User: How does this antibody Fv sit on Arabidopsis probable plastid-lipid-associated protein 11 (PAP11)?

Target: CSIFANPAQRAKRKLLELISEEDRGLRTQKDPKKRDEIVNAIESMTVIGRSSITTDDSLSATWRLLWTTEKEQLFIIEKAGLFGTTAGDVLQVIDVNKRILNNVITFPPDGVFFVRSDIDIASPQRVNFRFNSAVLRGKNWELPLPPFGKGWFENVYMDGEIRVAKDIRGDYLIVDRAPYNWTESFV

Starting design: VH: QVQLQESGPGLVKPSQTLSLTCTVSGYTFTSYYIHWVRQAPGQGLEWMGSINPSGGSTSYNQKFKDRLTISKDTSKNQVVLTMTNMDPVDTATYYCARDSGYYLFYYGMDVWGHGTLVTVSS VL: DIVMTQTPLSLPVTPGEPASISCRASQSVSSYLAWYQQKPGQAPRLLIYDASNRATGIPPRFSGSGYGTDFTLTINNIESEDAAYYFCQQYDNWPYTFGEGTKVEIK

Co-folded model of the target and the binder:
Amino acid sequence: CSIFANPAQRAKRKLLELISEEDRGLRTQKDPKKRDEIVNAIESMTVIGRSSITTDDSLSATWRLLWTTEKEQLFIIEKAGLFGTTAGDVLQVIDVNKRILNNVITFPPDGVFFVRSDIDIASPQRVNFRFNSAVLRGKNWELPLPPFGKGWFENVYMDGEIRVAKDIRGDYLIVDRAPYNWTESFV
Amino acid sequence: QVQLQESGPGLVKPSQTLSLTCTVSGYTFTSYYIHWVRQAPGQGLEWMGSINPSGGSTSYNQKFKDRLTISKDTSKNQVVLTMTNMDPVDTATYYCARDSGYYLFYYGMDVWGHGTLVTVSS
Amino acid sequence: DIVMTQTPLSLPVTPGEPASISCRASQSVSSYLAWYQQKPGQAPRLLIYDASNRATGIPPRFSGSGYGTDFTLTINNIESEDAAYYFCQQYDNWPYTFGEGTKVEIK
Repeated sequence: CSIFANPAQRAKRKLLELISEEDRGLRTQKDPKKRDEIVNAIESMTVIGRSSITTDDSLSATWRLLWTTEKEQLFIIEKAGLFGTTAGDVLQVIDVNKRILNNVITFPPDGVFFVRSDIDIASPQRVNFRFNSAVLRGKNWELPLPPFGKGWFENVYMDGEIRVAKDIRGDYLIVDRAPYNWTESFV
Repeated sequence: QVQLQESGPGLVKPSQTLSLTCTVSGYTFTSYYIHWVRQAPGQGLEWMGSINPSGGSTSYNQKFKDRLTISKDTSKNQVVLTMTNMDPVDTATYYCARDSGYYLFYYGMDVWGHGTLVTVSS
Repeated sequence: DIVMTQTPLSLPVTPGEPASISCRASQSVSSYLAWYQQKPGQAPRLLIYDASNRATGIPPRFSGSGYGTDFTLTINNIESEDAAYYFCQQYDNWPYTFGEGTKVEIK
């Protein structure tokens, strides 16, 4: 029945289908046609999300990576096997009220690489961040790493399930809300 | 030693398609974003677009979106600029430049090619 | 597009003296600003990023300052080799844009 069509839900479904088999972006790196399809679908989500506030309290969550073009994350995911492991969930843990963002790459069963950041809300859709510290942690050890840099990202679309973002370099990030909360304490 | 080198035709006729190649050496090709910037004679710099060579993701200046394509050939360590429907106002020196950024950061374009002059004339 | 306005467009200088170049953005770019030097017949050279951080290999006589809309490149103890065009570039918003340039000349 055509009367219950929801253009936003159709655009979201198409985006999620396009990224579902892309290995969080590793396969897309080798397929420019597929990348163009995904970017076009992101533009549709951008139009739908235009003028929405995507930096309110609902941004606070543990976000789990579905797809990205960001080369450093993809390199770490791809090369985890060199360290005898595979990359698990890749997360952004955001708390708007505490002004924090942690970028997390998990390496089950015990490994984690995470970067602590301060954030501030620059506009209804833009978040500025600055890295404070980085840590590489294993089962019985932890190695602090120097912090580096600052930047911004814009959440061009956000709902109760997913968030679509574009950053200062023109890279894209698509994440969903994890069904768990990640904390820095022992796991 | 890090080097970028532009190559391509120095003369293109109006309405034709320009193809320029940026060949990189001295570093891992996929580690750094590549930008294209042009400079008309006696004029300032104009950013055209960039590419992430790890996956070919591109960003374009909207001014050129309908006629500009930036692509890569990883086996040759090359980035290619293709621009259709050339016009005499497109006469410029075209540069490729390496983005010195890390993670989500942009730290400016730290290494530039020598540039190649493209004249668009009948 | 964010317009970057440089002043002066031409700056005659005497070696050993300081020089300052101004760059004004049409809207706030926070600290997302770079400065480049371009000598005649050469490609641009990155001097400053993030408004005030010197790029690798840049002599300390070059310094940058500013935030928001108003930025300054300062060259202390001008040397004859500093004769060049200088450009600011914002990277706060797409597309990236450059100032029109300032020609620094030794008088």

Advisor: It has no reliably predicted position on the target. All structures and binding effects here are computed, with nothing measured experimentally. H: and L: mark the binder's heavy and light chains, unprefixed residues are the target's, and numbering is sequential along each chain.

User: Does H:tyrosine 103 to asparagine reduce affinity?

Advisor: No, predicted affinity seems equally poor. A small amide replaces an aromatic ring in CDR-H3, and neither gives a dependable placement. The starting design remains the current lead.

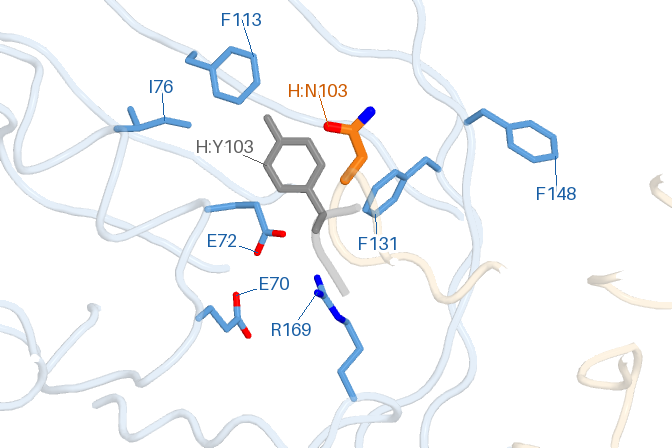
H:tyrosine 103 (gray) to asparagine (orange), with target residues including Glu72, Phe131 and Arg169 in blue. Only one of the repeated predictions is pictured each time, with dashes for its possible hydrogen bonds; the text counts only contacts that most of the models share.

User: Do H:serine 50 to tryptophan and H:tyrosine 103 to aspartate do anything to binding?

Advisor: Not really, the prediction is just as weak. Bulk in CDR-H2 and an acid in CDR-H3 leave the placement unresolved, so neither is kept.

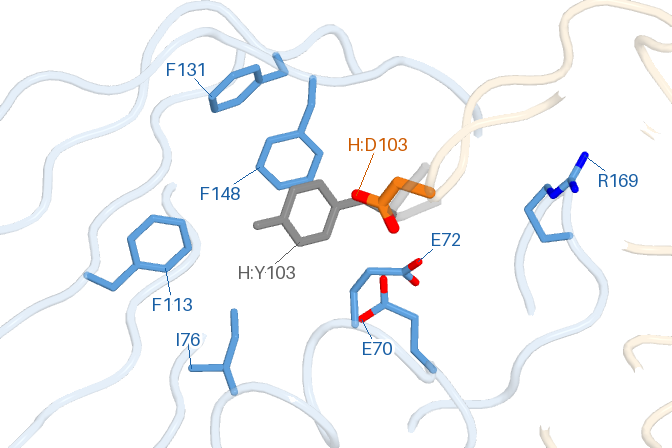
H:tyrosine 103 to aspartate, with Glu70, Glu72 and Arg169.

User: Would H:tyrosine 103 to aspartate with H:leucine 104 to tryptophan hurt binding?

Advisor: No, likely no real effect. With an acid and a large ring adjacent in CDR-H3, the modelled fit is still uncertain, and the lead stands.

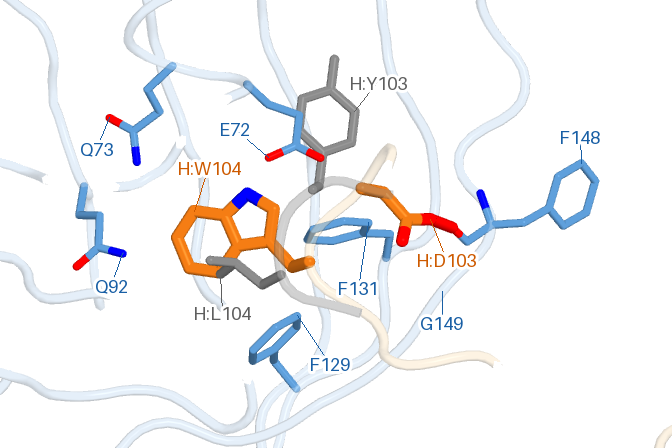
H:leucine 104 to tryptophan and H:tyrosine 103 to aspartate, with Glu72, Phe129 and Phe131.

User: Tell me whether H:serine 57 to tyrosine with H:tyrosine 103 to aspartate binds better or worse.

Advisor: Neither; predicted binding looks about equally poor. Placing the extra ring in CDR-H2 yields no trustworthy interface, so the lead is unchanged.

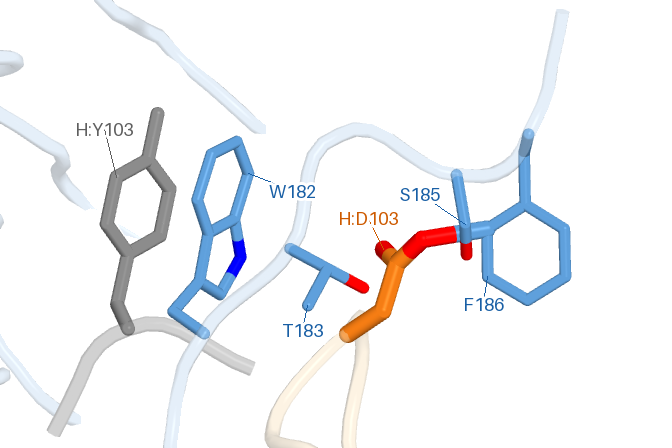
H:tyrosine 103 to aspartate, with the old binder laid onto the new pose and Trp182 and Phe186 drawn.

User: What happens in the variant combining H:tyrosine 103 to aspartate, L:serine 30 to aspartate and L:serine 31 to aspartate?

Advisor: Predicted binding goes up, making this the current lead. Its placement remains uncertain, so contacts cannot explain why. H:Asp103 brings no gain in the earlier combinations, which points tentatively to the two CDR-L1 acids.

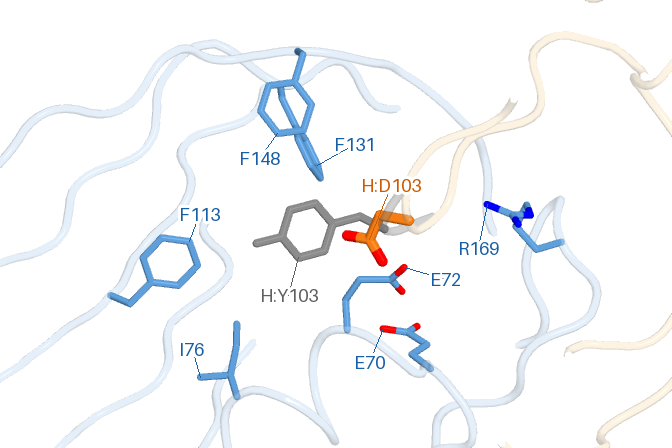
H:tyrosine 103 to aspartate, with Glu72, Phe131 and Arg169.

User: What do H:leucine 104 to isoleucine, L:aspartate 30 to serine and L:aspartate 31 to serine do to affinity?

Advisor: They are predicted to reduce it, so the lead stays. There is still no interface to interpret. The drop fits a role for the CDR-L1 acids, although the altered branching at H:104 could also matter.

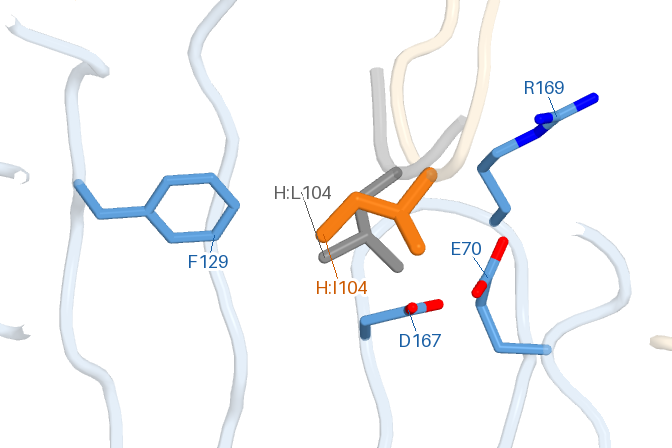
H:leucine 104 to isoleucine, with Glu70, Phe129 and Asp167.

User: Do H:aspartate 103 to tryptophan and L:aspartate 92 to asparagine reduce affinity?

Advisor: No, predicted affinity increases greatly. This becomes the current lead, and it has a well-defined interface.

H:Trp103 rests against Glu72, Ile76, Phe113 and Phe131, while its backbone hydrogen-bonds to Glu72 and Arg169. In CDR-L3, L:Asn92 bonds to Arg126 through both backbone and side chain. A ring plausibly suits a hydrophobic patch beside a glutamate better than an acid does, but the two mutations' contributions cannot be separated.

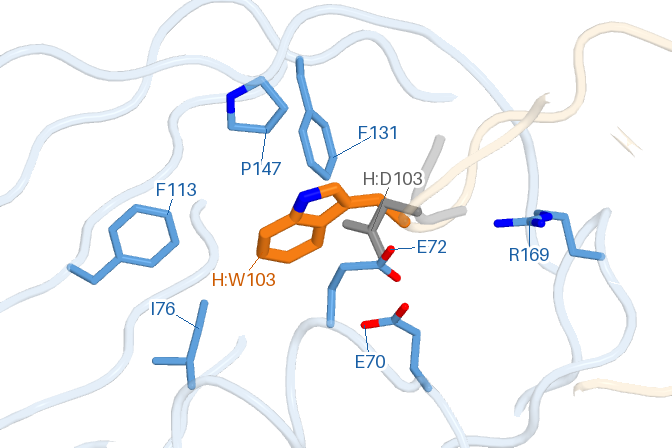
H:aspartate 103 to tryptophan, with Glu72, Ile76, Phe113 and Phe131.

User: Do H:phenylalanine 105 to tyrosine, L:aspartate 31 to tyrosine, L:aspartate 50 to tyrosine and L:tryptophan 94 to valine affect binding at all?

Advisor: Yes, they weaken predicted binding sharply, and the defined placement is lost. In the lead, which stays, H:Phe105 nestles against Phe129, Phe131, Phe148, Gly149 and Lys150. L:Asp31 forms a salt bridge with Lys150, which L:Asp50 also touches. L:Trp94 covers Trp152, Lys166 and Ile168 through Gly170.

Adding a hydroxyl among phenylalanines, removing acids beside a lysine or shrinking a broad ring could each be costly.

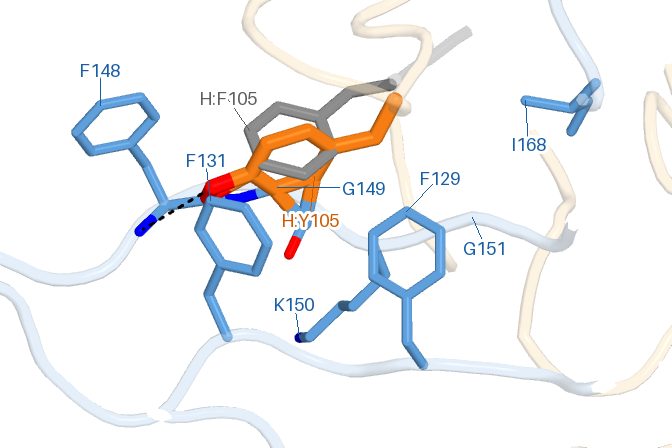
H:phenylalanine 105 to tyrosine, with Phe129, Phe131, Phe148 and Lys150.

User: Would H:glycine 55 to serine, H:tryptophan 103 to valine and L:asparagine 92 to valine hurt binding?

Advisor: Yes, they are predicted to hurt badly and are not kept. The binder shifts, and H:Val103 makes no lasting contact, perhaps because it is too short to replace the ring. L:Val92 trades the Arg126 bonds for a backbone bond to Trp152, while H:55 keeps its backbone bond to Arg35.

The salt bridge from H:Asp99 to Arg169 also disappears, and new packing on Lys71 and Phe131 apparently cannot compensate.

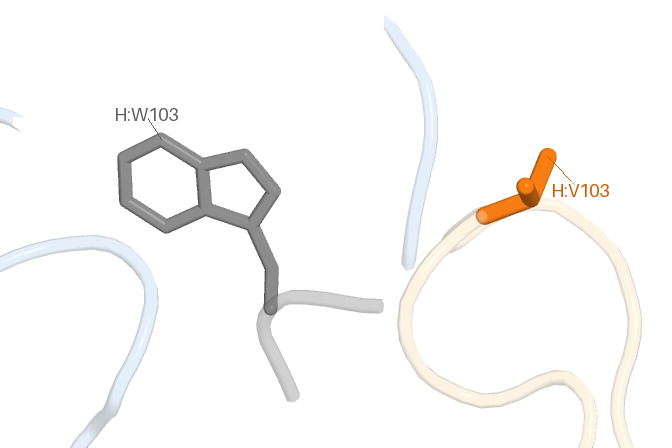
H:tryptophan 103 to valine, with the old binder laid onto the new pose and no target residue near enough to draw.

User: Is binding better or worse with L:aspartate 30 to serine, L:aspartate 31 to serine and L:asparagine 92 to aspartate?

Advisor: Far worse in the prediction, with no reliable placement. The lead therefore keeps L:Asp30 bonded to Asn128, L:Asp31 paired with Lys150 and L:Asn92 bonded to Arg126. This variant restores the entire starting light chain, so H:Trp103 alone appears insufficient to hold the interface.

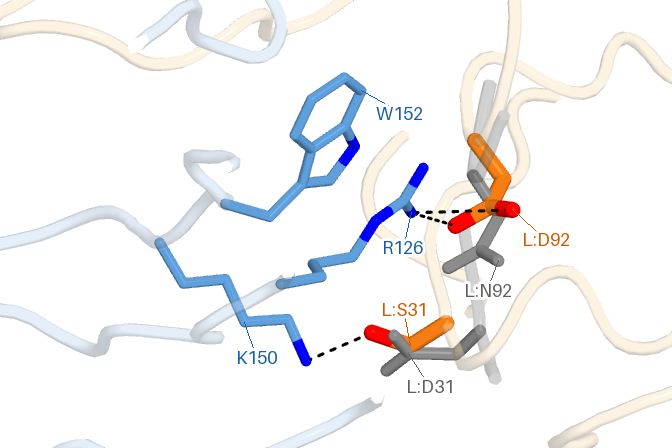
L:asparagine 92 to aspartate and L:aspartate 31 to serine, with Arg126, Lys150 and Trp152.

User: What happens with H:serine 31 to aspartate, H:serine 57 to tyrosine, H:tyrosine 102 to serine and H:tryptophan 103 to tyrosine?

Advisor: Predicted binding goes up slightly, and all four enter the current lead. Where H:Ser57 touches only Thr69, H:Tyr57 also reaches Arg35, Val39 and Trp67. H:Asp31 retains the backbone bond to Lys71, and H:102 remains peripheral.

H:Tyr103 gives up Ile76 and Phe113 but lies against Glu70, Glu72, Gln73 and Phe131 and hydrogen-bonds to the target's Asn103. Arg169 loses its bonds to H:Asp99, H:Gly101 and H:103, which may offset some of the gains.

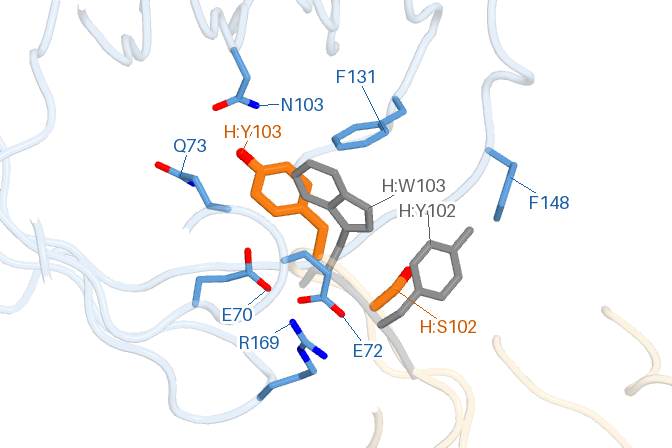
H:tryptophan 103 to tyrosine and H:tyrosine 102 to serine, with the target's Glu72, Asn103 and Phe131.

User: What do H:aspartate 31 to serine, H:serine 59 to asparagine and H:serine 102 to aspartate do to affinity?

Advisor: They reduce predicted affinity a little, so the lead holds. H:Ser31 keeps the Lys71 backbone bond and H:Asn59 gains a hydrogen bond to Lys166. However, H:Asp102 sits near Glu72, where like charges may repel, and H:Leu104 loses contact with Asp167.

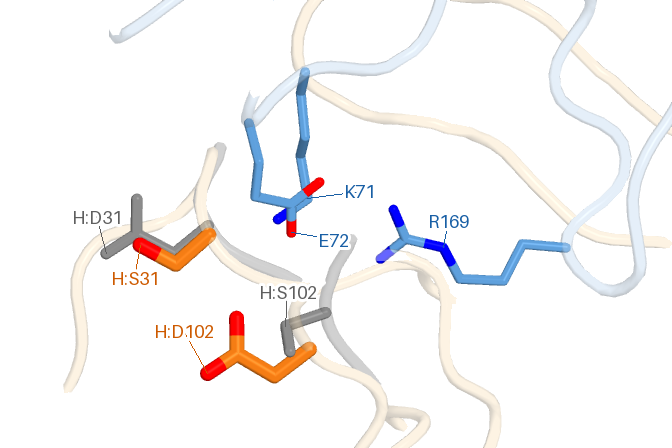
H:serine 102 to aspartate and H:aspartate 31 to serine, with Lys71, Glu72 and Arg169.

User: Do H:aspartate 31 to serine, H:serine 102 to aspartate and H:tyrosine 103 to tryptophan reduce affinity?

Advisor: Yes, computed affinity seems to dip slightly, and the lead is unchanged. H:Trp103 meets Glu72, Ile76 and Phe148 but lacks tyrosine's bond to the target's Asn103, and H:Phe105 loses Phe129. Contacts at H:31 and H:102 hardly change. Those two mutations also occur in the previous variant, so tryptophan cannot be singled out.

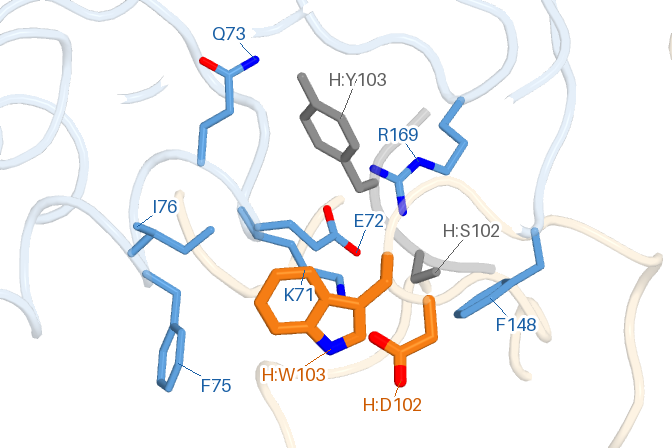
H:tyrosine 103 to tryptophan and H:serine 102 to aspartate, with Glu72, Ile76 and Phe148.

User: Do H:serine 59 to asparagine and L:tyrosine 32 to tryptophan do anything to binding?

Advisor: Yes, they strengthen it in the prediction, and both join the current lead. H:Asn59 turns a glancing contact with Lys166 into a hydrogen bond. L:Trp32 loses tyrosine's bonds to Asn128 and the Gly151 backbone but still covers Lys150, Gly151, Trp152 and Ile168, a surface that may suit the broader ring.

Framework H:Lys65 also gains a salt bridge with Glu43. Either mutation could account for the improvement.

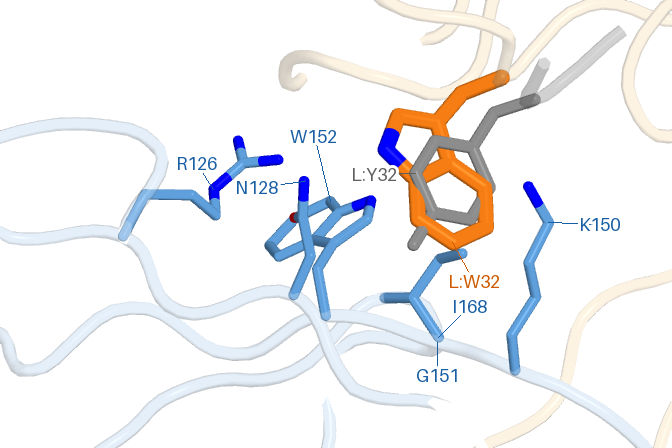
L:tyrosine 32 to tryptophan, with Lys150, Gly151, Trp152 and Ile168.

User: Would H:glycine 56 to aspartate and L:tryptophan 32 to tyrosine hurt binding?

Advisor: Yes, they are predicted to hurt greatly, so neither is kept. The contacts do not readily explain it. H:Asp56 touches Gln29 and bonds through its backbone to Arg35, which glycine only grazes, and L:Tyr32 regains its hydrogen bonds.

Elsewhere, H:Asp31 swaps its backbone bond to Lys71 for a salt bridge, and H:Tyr33 loses packing on Lys71 and Asp171. Since earlier leads tolerate L:Tyr32, CDR-H2 may need glycine's flexibility, though that is an inference.

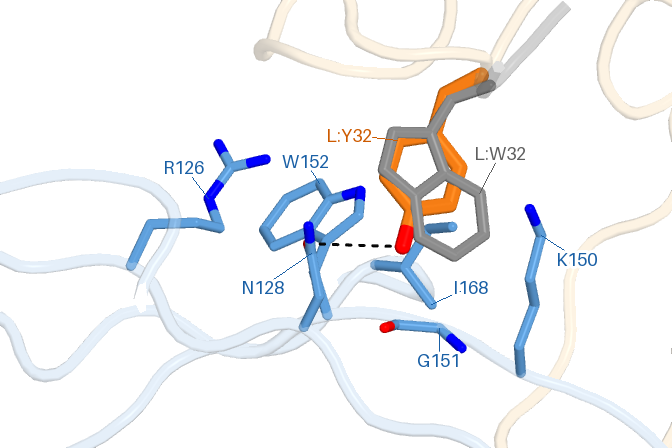
L:tryptophan 32 to tyrosine, with Asn128, Gly151, Trp152 and Ile168.

User: Which design is best overall?

Advisor: The lead that adds H:Asn59 and L:Trp32, which is predicted to bind far better than the start. It also carries H:Asp31, H:Tyr57, H:Ser102, L:Asp30, L:Asp31 and L:Asn92, with H:103 back at its original tyrosine.

Final design: VH: QVQLQESGPGLVKPSQTLSLTCTVSGYTFTDYYIHWVRQAPGQGLEWMGSINPSGGYTNYNQKFKDRLTISKDTSKNQVVLTMTNMDPVDTATYYCARDSGSYLFYYGMDVWGHGTLVTVSS VL: DIVMTQTPLSLPVTPGEPASISCRASQSVDDWLAWYQQKPGQAPRLLIYDASNRATGIPPRFSGSGYGTDFTLTINNIESEDAAYYFCQQYNNWPYTFGEGTKVEIK

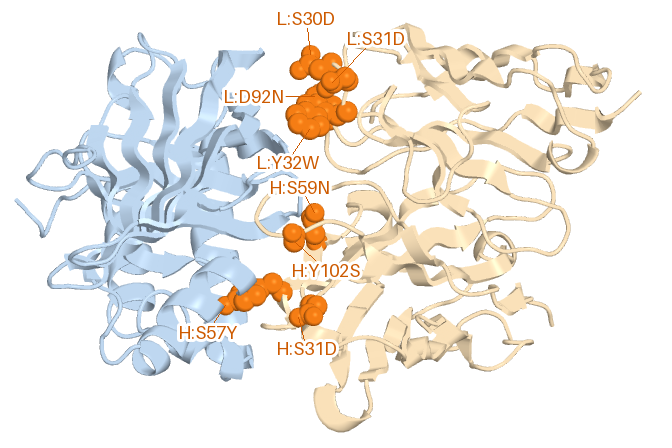
The whole final complex, with the target pale blue, the binder pale orange and side chains that differ from the start as orange spheres.

User: What does this target want from a binder?

Advisor: The predictions favor an aromatic core: tyrosine or tryptophan at H:103 beside Glu72, with H:Leu104 and H:Phe105 against the patch formed by Phe129, Phe131 and Phe148. L:Trp32 and L:Trp94 cover Trp152 and Ile168, while H:Tyr57 extends the interface toward Val39 and Trp67.

Around that core they favor matched polar groups: aspartates at L:30 and L:31 for Asn128 and Lys150, and asparagines at L:92 and H:59 for Arg126 and Lys166.

They disfavor valine or aspartate at H:103, loss of the CDR-L1 acids, aspartate at H:56 and, mildly, an acid at H:102 near Glu72. These preferences come from combined mutations, so each is less certain than the overall pattern.